Side-chain swaps in a nanobody against a helix-turn-helix regulator

This site on a helix-turn-helix transcriptional regulator from Bacteroidota mixes nonpolar helical surface with charged side chains and exposed backbone. A binder must cover the oily parts without leaving buried polar groups unpaired. All structures and outcomes here come from computed predictions of the interface, not from measurements.

Target: MKTNACSFNKNPHPSPSASLKAIADTIYVIGGKWRLQIIVAVSERPRRFNELQRLLTGISARVLSNELKELELIGFIVRRVDAQTTPVLINYTLADYSFSLHEVVQAMIRWGLSHQELVKHSKP

Starting nanobody: QVQLVESGGGLVQPGGSLRLSCAASGFTFSDSMMAWFRQAPGKEREGVSWLLSSGTPYTYVDSVKDRFTISRHNANNTVYLQMNMLKPEDTAIYYCAAREYATLFLGESNLDYWGQGTQVTVSS

This is the structural model for those sequences.
């Protein structure tokens, strides 16, 4: 039920310190320049390494390789090997856990689009 | 060439159940994200349920949560919507929709293929 309005503690809402820890944990897992961009690119369709590198302008092959390995270890993407092709085709796809990020990704996109409109309209 | 054919609609009393089916052909069903949308009279079409290619439900609109269950049978390229505890507010044309690859984005513009719809009417 609802917290007591006269109560010293108005929980169940997270405290400022709990909120700070939650956002820090989130940034630890999905933060950085490339990680969410890779997730979004892979969500559109299965992608090969060189496709991702072309889509993510400015990423080096070393950085992309490291990000893909980390995303796989965390459980956001799956590296799929199609051994039936010649040469062997390797694609990256979303693991099911990535779909838990839906609301986070949508919120970031909404904010990013709103921010771009603000910047565009404040320029001479 | 792509076809999505819904069936199982009809007239049912409040509290009743229906099972909708959608037979799919002309694309790789096992890689696809499947969805159900509905359009009530005089309203915009809304998403109801989304199903990942793995068979894991991705999400449900809040109004049907715990009452509707989406599932798939890969052997017969069919997706189902089990609708329980039906309410008059569930009255709508129900559409099966598909995207060849799963995506984080749930809007109807992200679905590639659509069925013709099947009418569900809940009234006493």

Numbering runs sequentially along each chain, not by an antibody scheme. Each trial modifies the template, meaning the best design so far, and is compared with it.

Trial 1 swaps tyrosine 101 to isoleucine in the binder's CDR3 loop, where the ring rests on target Arg45 and Pro46. Predicted binding is weaker. The variant has no reliable pose, but a branched side chain may cover this target loop less well than a flat ring.

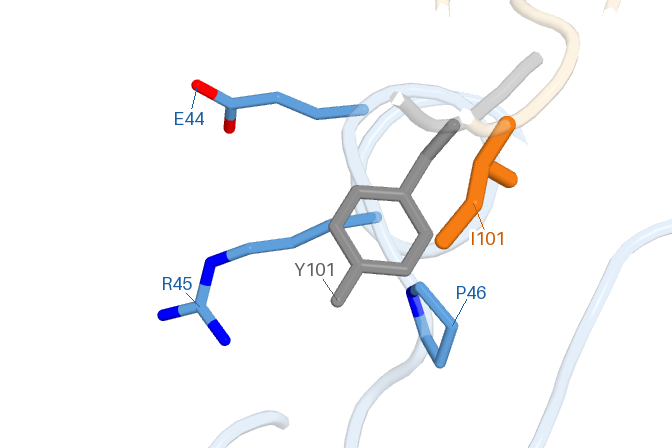
Tyrosine 101 to isoleucine beside target Arg45 and Pro46, with the old side chain gray, the new one orange and target residues blue. Only one of the repeated predictions is pictured each time, with dashes for its possible hydrogen bonds; the text counts only contacts that most of the models share.

Trial 2 combines tyrosine 58 to arginine, tyrosine 101 to histidine and threonine 103 to asparagine. Binder Tyr58, in CDR2, lies against target Phe99 and hydrogen-bonds to target His102; Tyr101 covers the target loop, and Thr103 grazes target Ser43 and Phe99. The set is predicted to destabilize the complex. The new contacts are uncertain, though losing both tyrosines plausibly costs packing.

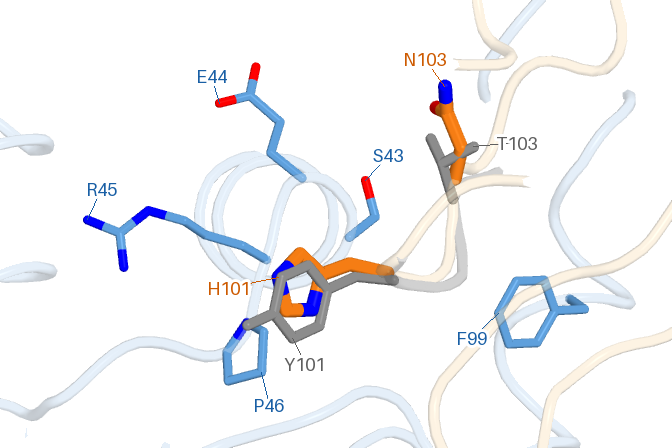
Tyrosine 101 to histidine and threonine 103 to asparagine, overlaid on the template's pose near target Ser43, Arg45 and Pro46.

Trial 3 changes phenylalanine 105 to glutamate, replacing a CDR3 ring that meets target Val40 and Ile109. Predicted binding is far weaker. No dependable pose emerges; a carboxylate probably gains nothing from these hydrocarbon neighbors to repay the cost of shedding water.

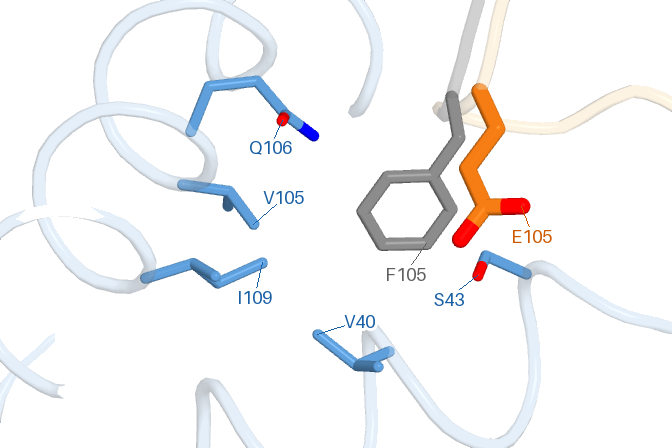
Phenylalanine 105 to glutamate near target Val40 and Ile109.

Trial 4 pairs threonine 56 to arginine, at a CDR2 position without lasting target contact, with phenylalanine 105 to histidine, facing target Val40 and Ile109. The swaps are predicted to destabilize the complex. The geometry is unresolved, but histidine may be too polar for this patch despite its ring.

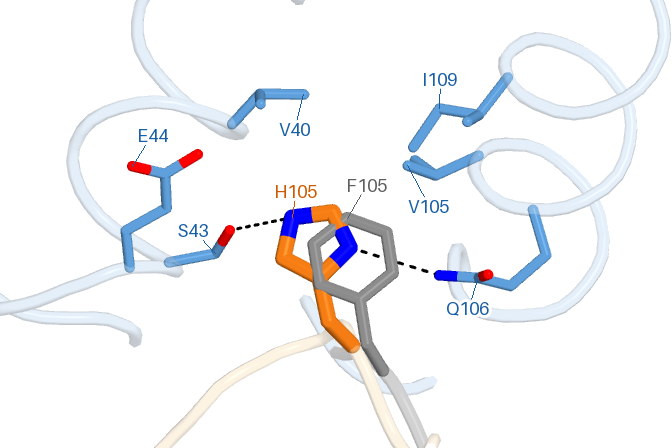
Phenylalanine 105 to histidine near target Val40, Ser43 and Ile109.

Trial 5 makes two swaps, leucine 52 to isoleucine and tyrosine 101 to serine. The CDR2 leucine touches target Asp96 and Phe99, and the tyrosine touches target Arg45 and Pro46. Weaker binding is predicted, with no clear placement. Serine may be too small to replace the ring, although either swap could be responsible.

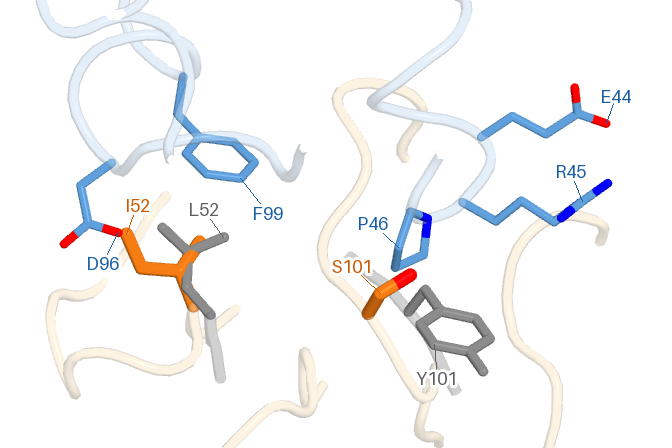
Tyrosine 101 to serine and leucine 52 to isoleucine, with target Arg45, Pro46, Asp96 and Phe99.

Trial 6 takes aspartate 31 to glycine, leucine 52 to glycine and tyrosine 101 to isoleucine. Binder Asp31, in CDR1, brushes target Arg80, while the other two sit as in trial 5. Predicted binding is weaker and the pose uncertain. The isoleucine was unfavorable alone, so this says little about the glycines.

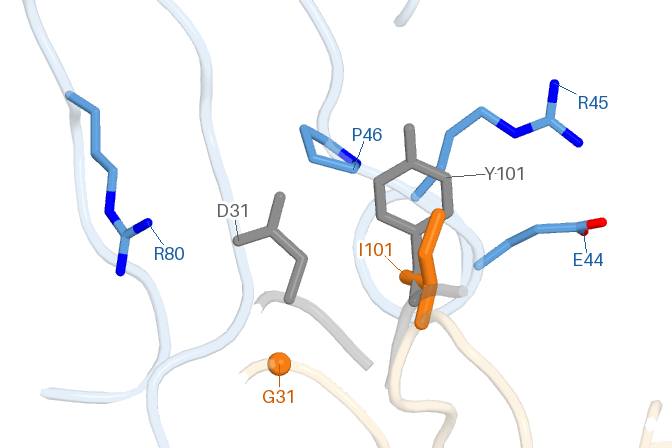
Tyrosine 101 to isoleucine and aspartate 31 to glycine, with target Arg45, Pro46 and Arg80.

Trial 7 swaps alanine 102 to leucine in CDR3, where the alanine contacts only target Phe99. Predicted binding is far stronger, and the variant becomes the template. The leucine reaches target Leu94, Ala95 and Asp96 as well as Phe99, probably filling space that a methyl group leaves empty. Elsewhere, binder Met33 now meets target Phe99, and binder Tyr101 meets target Thr93.

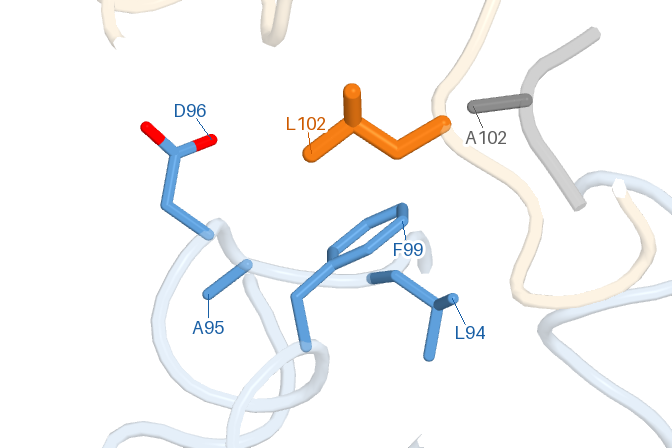
Alanine 102 to leucine among target Leu94, Ala95, Asp96 and Phe99.

Trial 8 combines serine 54 to histidine, leucine 104 to threonine and phenylalanine 105 to glycine. Binder Ser54 hydrogen-bonds to target Asp96. Binder Leu104 nestles among target Ser43, Leu94, Phe99, His102 and Val105, with backbone hydrogen bonds besides, and Phe105 covers target Val40, Ser43 and Ile109. The set is predicted to destabilize the complex greatly. No pose is trustworthy, but shrinking two adjacent hydrophobic residues likely removes central packing.

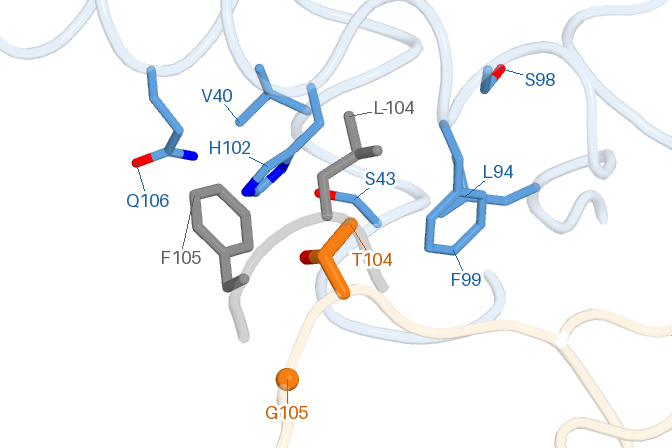
Leucine 104 to threonine and phenylalanine 105 to glycine, with target Val40, Leu94, Phe99 and His102.

Trial 9 changes tyrosine 58 to phenylalanine and leucine 102 to phenylalanine. The tyrosine contacts target Phe99 and His102; the leucine lies along target Leu94 to Asp96 and against Phe99. Predicted binding is much weaker. The new contacts are unknown, though a rigid ring may not fit the space that leucine fills.

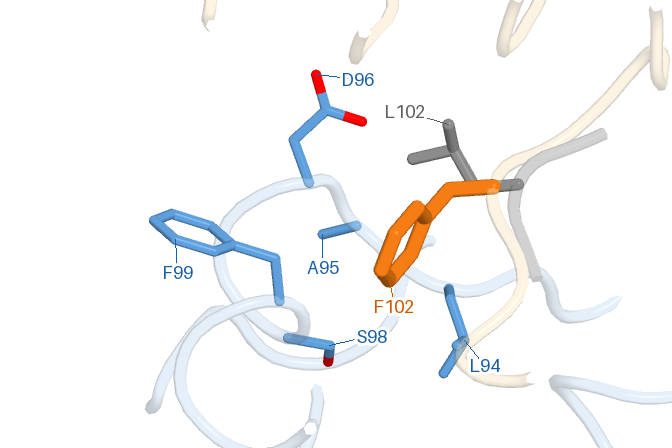
Leucine 102 to phenylalanine near target Leu94, Asp96 and Phe99.

Trial 10 takes tyrosine 58 to asparagine, arginine 99 to asparagine and leucine 102 to glutamine. Binder Arg99 hydrogen-bonds to the backbone of target Glu44, and the other two flank target Phe99. Far weaker binding is predicted, without a settled pose. The amides may sacrifice both nonpolar packing and arginine's reach.

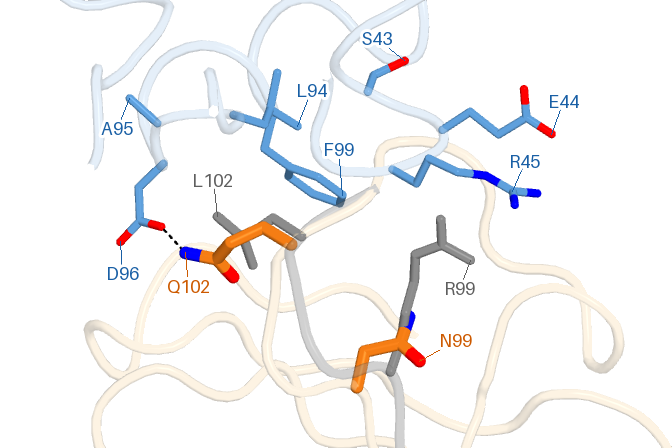
Leucine 102 to glutamine and arginine 99 to asparagine, with target Glu44, Leu94 and Phe99.

Trial 11 introduces aspartate 31 to tryptophan, leucine 102 to asparagine and leucine 104 to arginine. In this template Asp31 forms a salt bridge with target Arg80, and both leucines contact target Leu94 and Phe99. The swaps are predicted to destabilize the complex severely. Placement is uncertain, but polar and charged groups probably suit that hydrophobic surface poorly.

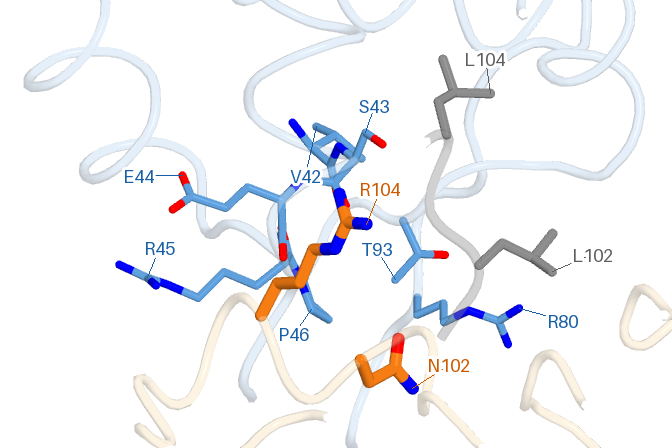
Leucine 104 to arginine and leucine 102 to asparagine, overlaid on the template's pose with target Ser43, Pro46 and Thr93.

Trial 12 pairs leucine 52 to glycine with tyrosine 58 to phenylalanine. The leucine touches target Asp96 and Phe99, and the tyrosine touches Phe99 and hydrogen-bonds to target His102. The pair is predicted to stabilize the complex, and both swaps are carried forward. Gly52 only skims target Asp96, while Phe58 lies against Asp96 and Phe99. Binder Ser53 gains a backbone hydrogen bond to Asp96, and Leu104 trades packing on target His102 for Ser98. Removing bulk may let CDR2 settle closer, though neither swap is isolated. Phe58 is tolerated here, which points to Phe102 as the likelier problem in trial 9.

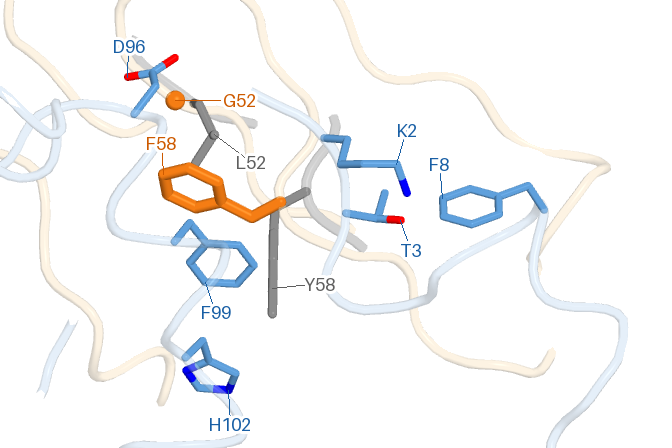
Tyrosine 58 to phenylalanine and leucine 52 to glycine, with target Asp96, Phe99 and His102.

Trial 13 swaps threonine 103 to alanine; this CDR3 threonine now hydrogen-bonds to both the backbone and side chain of target Ser43. Predicted binding is weaker. Alanine makes only glancing contacts, binder Leu104 loses target Phe99, and Phe105 loses target Ser43. A new bond from binder Arg99 to the Ser43 backbone does not compensate, suggesting that the hydroxyl helps position the loop.

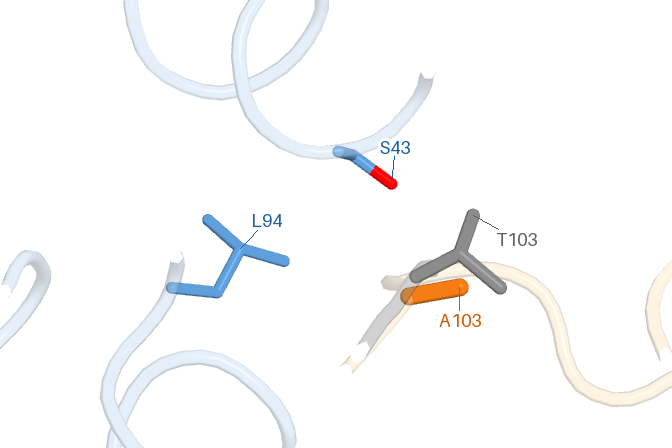
Threonine 103 to alanine beside target Ser43 and Leu94.

Trial 14 combines aspartate 31 to phenylalanine, glycine 52 to asparagine and serine 54 to arginine. The aspartate pairs with target Arg80, while the glycine grazes target Asp96 and the serine hydrogen-bonds to it. Predicted binding is far weaker. Arg54 forms a salt bridge with target Asp96 and Asn52 meets target Phe99, but Phe31 scarcely reaches Arg80. Binder Phe58 loses Asp96 and Leu102 loses target Ala95, so added CDR2 bulk may disturb neighboring packing.

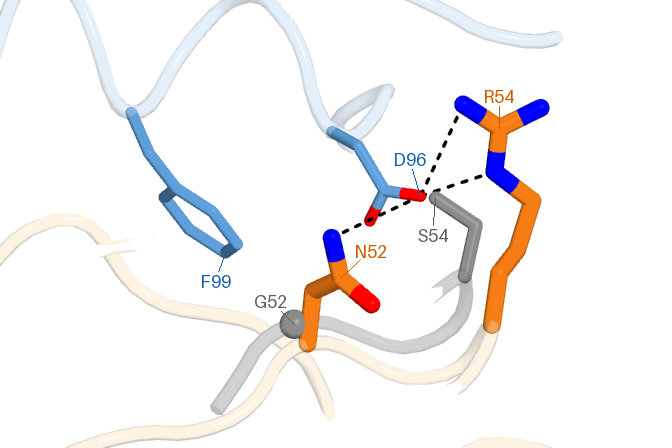
Serine 54 to arginine and glycine 52 to asparagine near target Asp96 and Phe99.

Trial 15 changes aspartate 31 to glycine, at the salt bridge with target Arg80, and glycine 55 to phenylalanine, at the fringe of target Asp96. Together they are predicted to destabilize the complex greatly. Neither new residue holds a target contact, and binder Phe58 loses Asp96. The CDR2 turn may need glycine's flexibility, or leaving Arg80 uncovered may be costly.

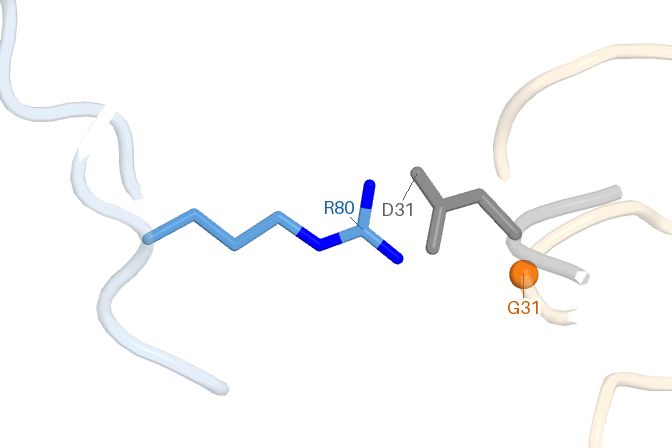
Aspartate 31 to glycine opposite target Arg80.

Trial 16 takes serine 54 to asparagine, phenylalanine 58 to tyrosine and leucine 111 to methionine. The serine hydrogen-bonds to target Asp96, the ring touches target Asp96 and Phe99, and the CDR3 leucine has no persistent contact. Predicted binding is stronger, and all three enter the template. Asn54 keeps a backbone bond to Asp96 and rests against it, while the restored Tyr58 now hydrogen-bonds to Asp96 and still covers Phe99. Met111 stays out of contact, and binder Arg99 gains a bond to the target Ser43 backbone. Better pairing of the Asp96 carboxylate is a plausible cause, but no single swap can be credited.

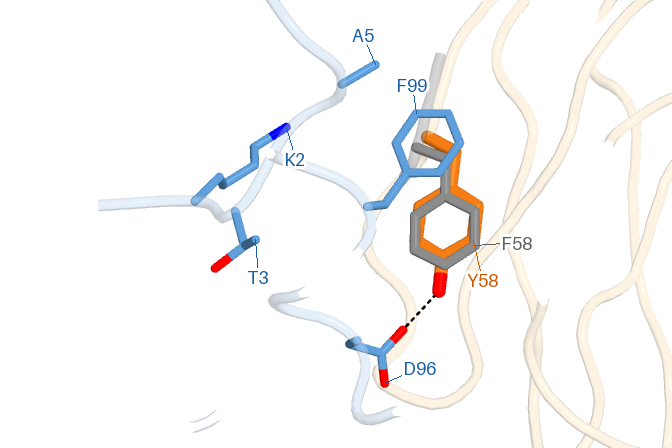
Phenylalanine 58 to tyrosine near target Asp96 and Phe99.

Trial 17 swaps aspartate 31 to leucine, replacing the salt-bridge partner of target Arg80. Predicted binding is essentially unchanged, and the template keeps aspartate. Leucine lies against the arginine, so packing may substitute for the ion pair. Loss of this charge alone is therefore unlikely to explain trials 14 and 15.

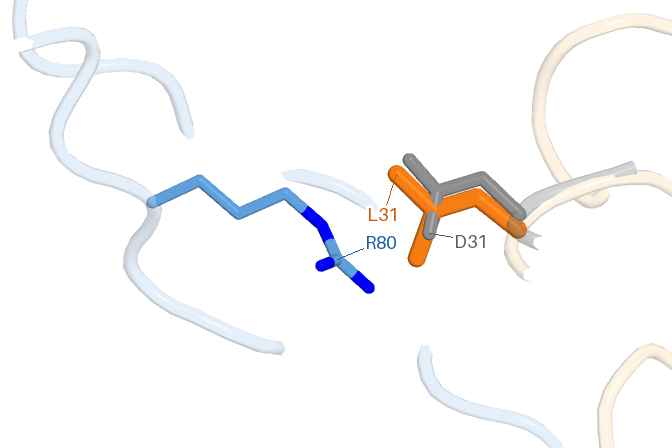
Aspartate 31 to leucine beside target Arg80.

Trial 18 changes leucine 102 to glutamate where the binder meets target Leu94, Ala95 and Asp96. Much weaker binding is predicted. Glutamate still touches Leu94 and Asp96, but binder Ser53 and Asn54 lose their hydrogen bonds to Asp96, while Leu104 gains a backbone bond to target Gln106. Repulsion between neighboring carboxylates probably disrupts the CDR2 network.

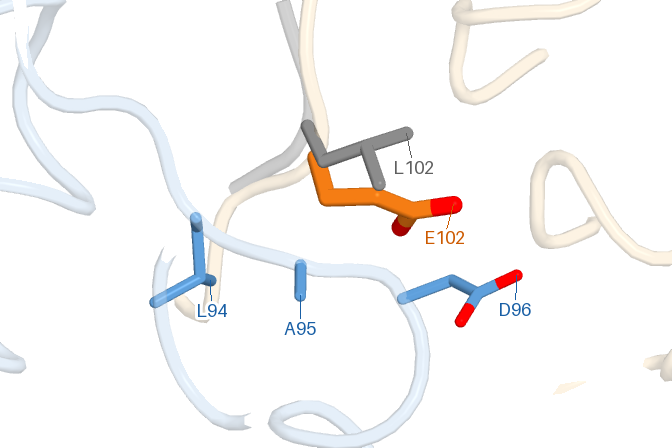
Leucine 102 to glutamate among target Leu94, Ala95 and Asp96.

The best design overall comes from trial 16 and carries leucine 52 to glycine, serine 54 to asparagine, alanine 102 to leucine and leucine 111 to methionine. Its interface is modelled with confidence, and predicted binding is far stronger than at the start.

Final nanobody: QVQLVESGGGLVQPGGSLRLSCAASGFTFSDSMMAWFRQAPGKEREGVSWLGSNGTPYTYVDSVKDRFTISRHNANNTVYLQMNMLKPEDTAIYYCAAREYLTLFLGESNMDYWGQGTQVTVSS

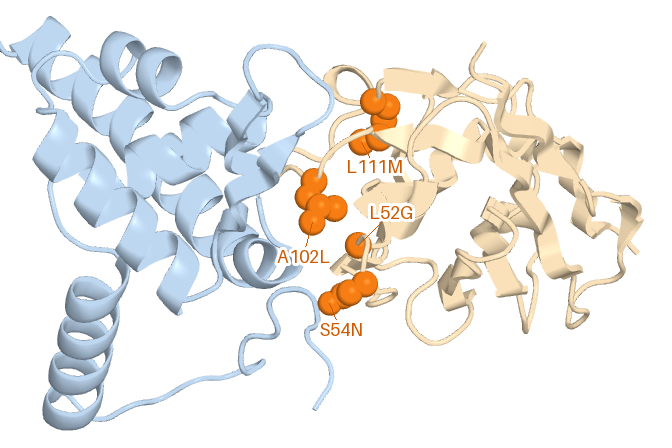
The whole final complex, with the target pale blue, the binder pale orange and side chains that differ from the start as orange spheres.

The predictions favor a hydrophobic CDR3 center: binder Leu102 along target Leu94 to Asp96, Leu104 among target Leu94, Phe99, His102 and Val105, and Phe105 over target Val40. Single swaps support Leu102 and Phe105, whereas the case for Leu104 rests on contacts and combined swaps. Beside these, they favor the binder's Tyr101 ring on target Pro46 and its Thr103 hydroxyl at target Ser43. In CDR2, the preferred combination is Gly52 with Ser53, Asn54 and Tyr58 hydrogen-bonding to target Asp96. Binder position 31 accepts either aspartate or leucine against target Arg80. The predictions argue against negative charge at binder positions 102 and 105 and, less directly, against polar or smaller replacements in the hydrophobic center, an aromatic ring at 102, and large side chains at 54 and 55.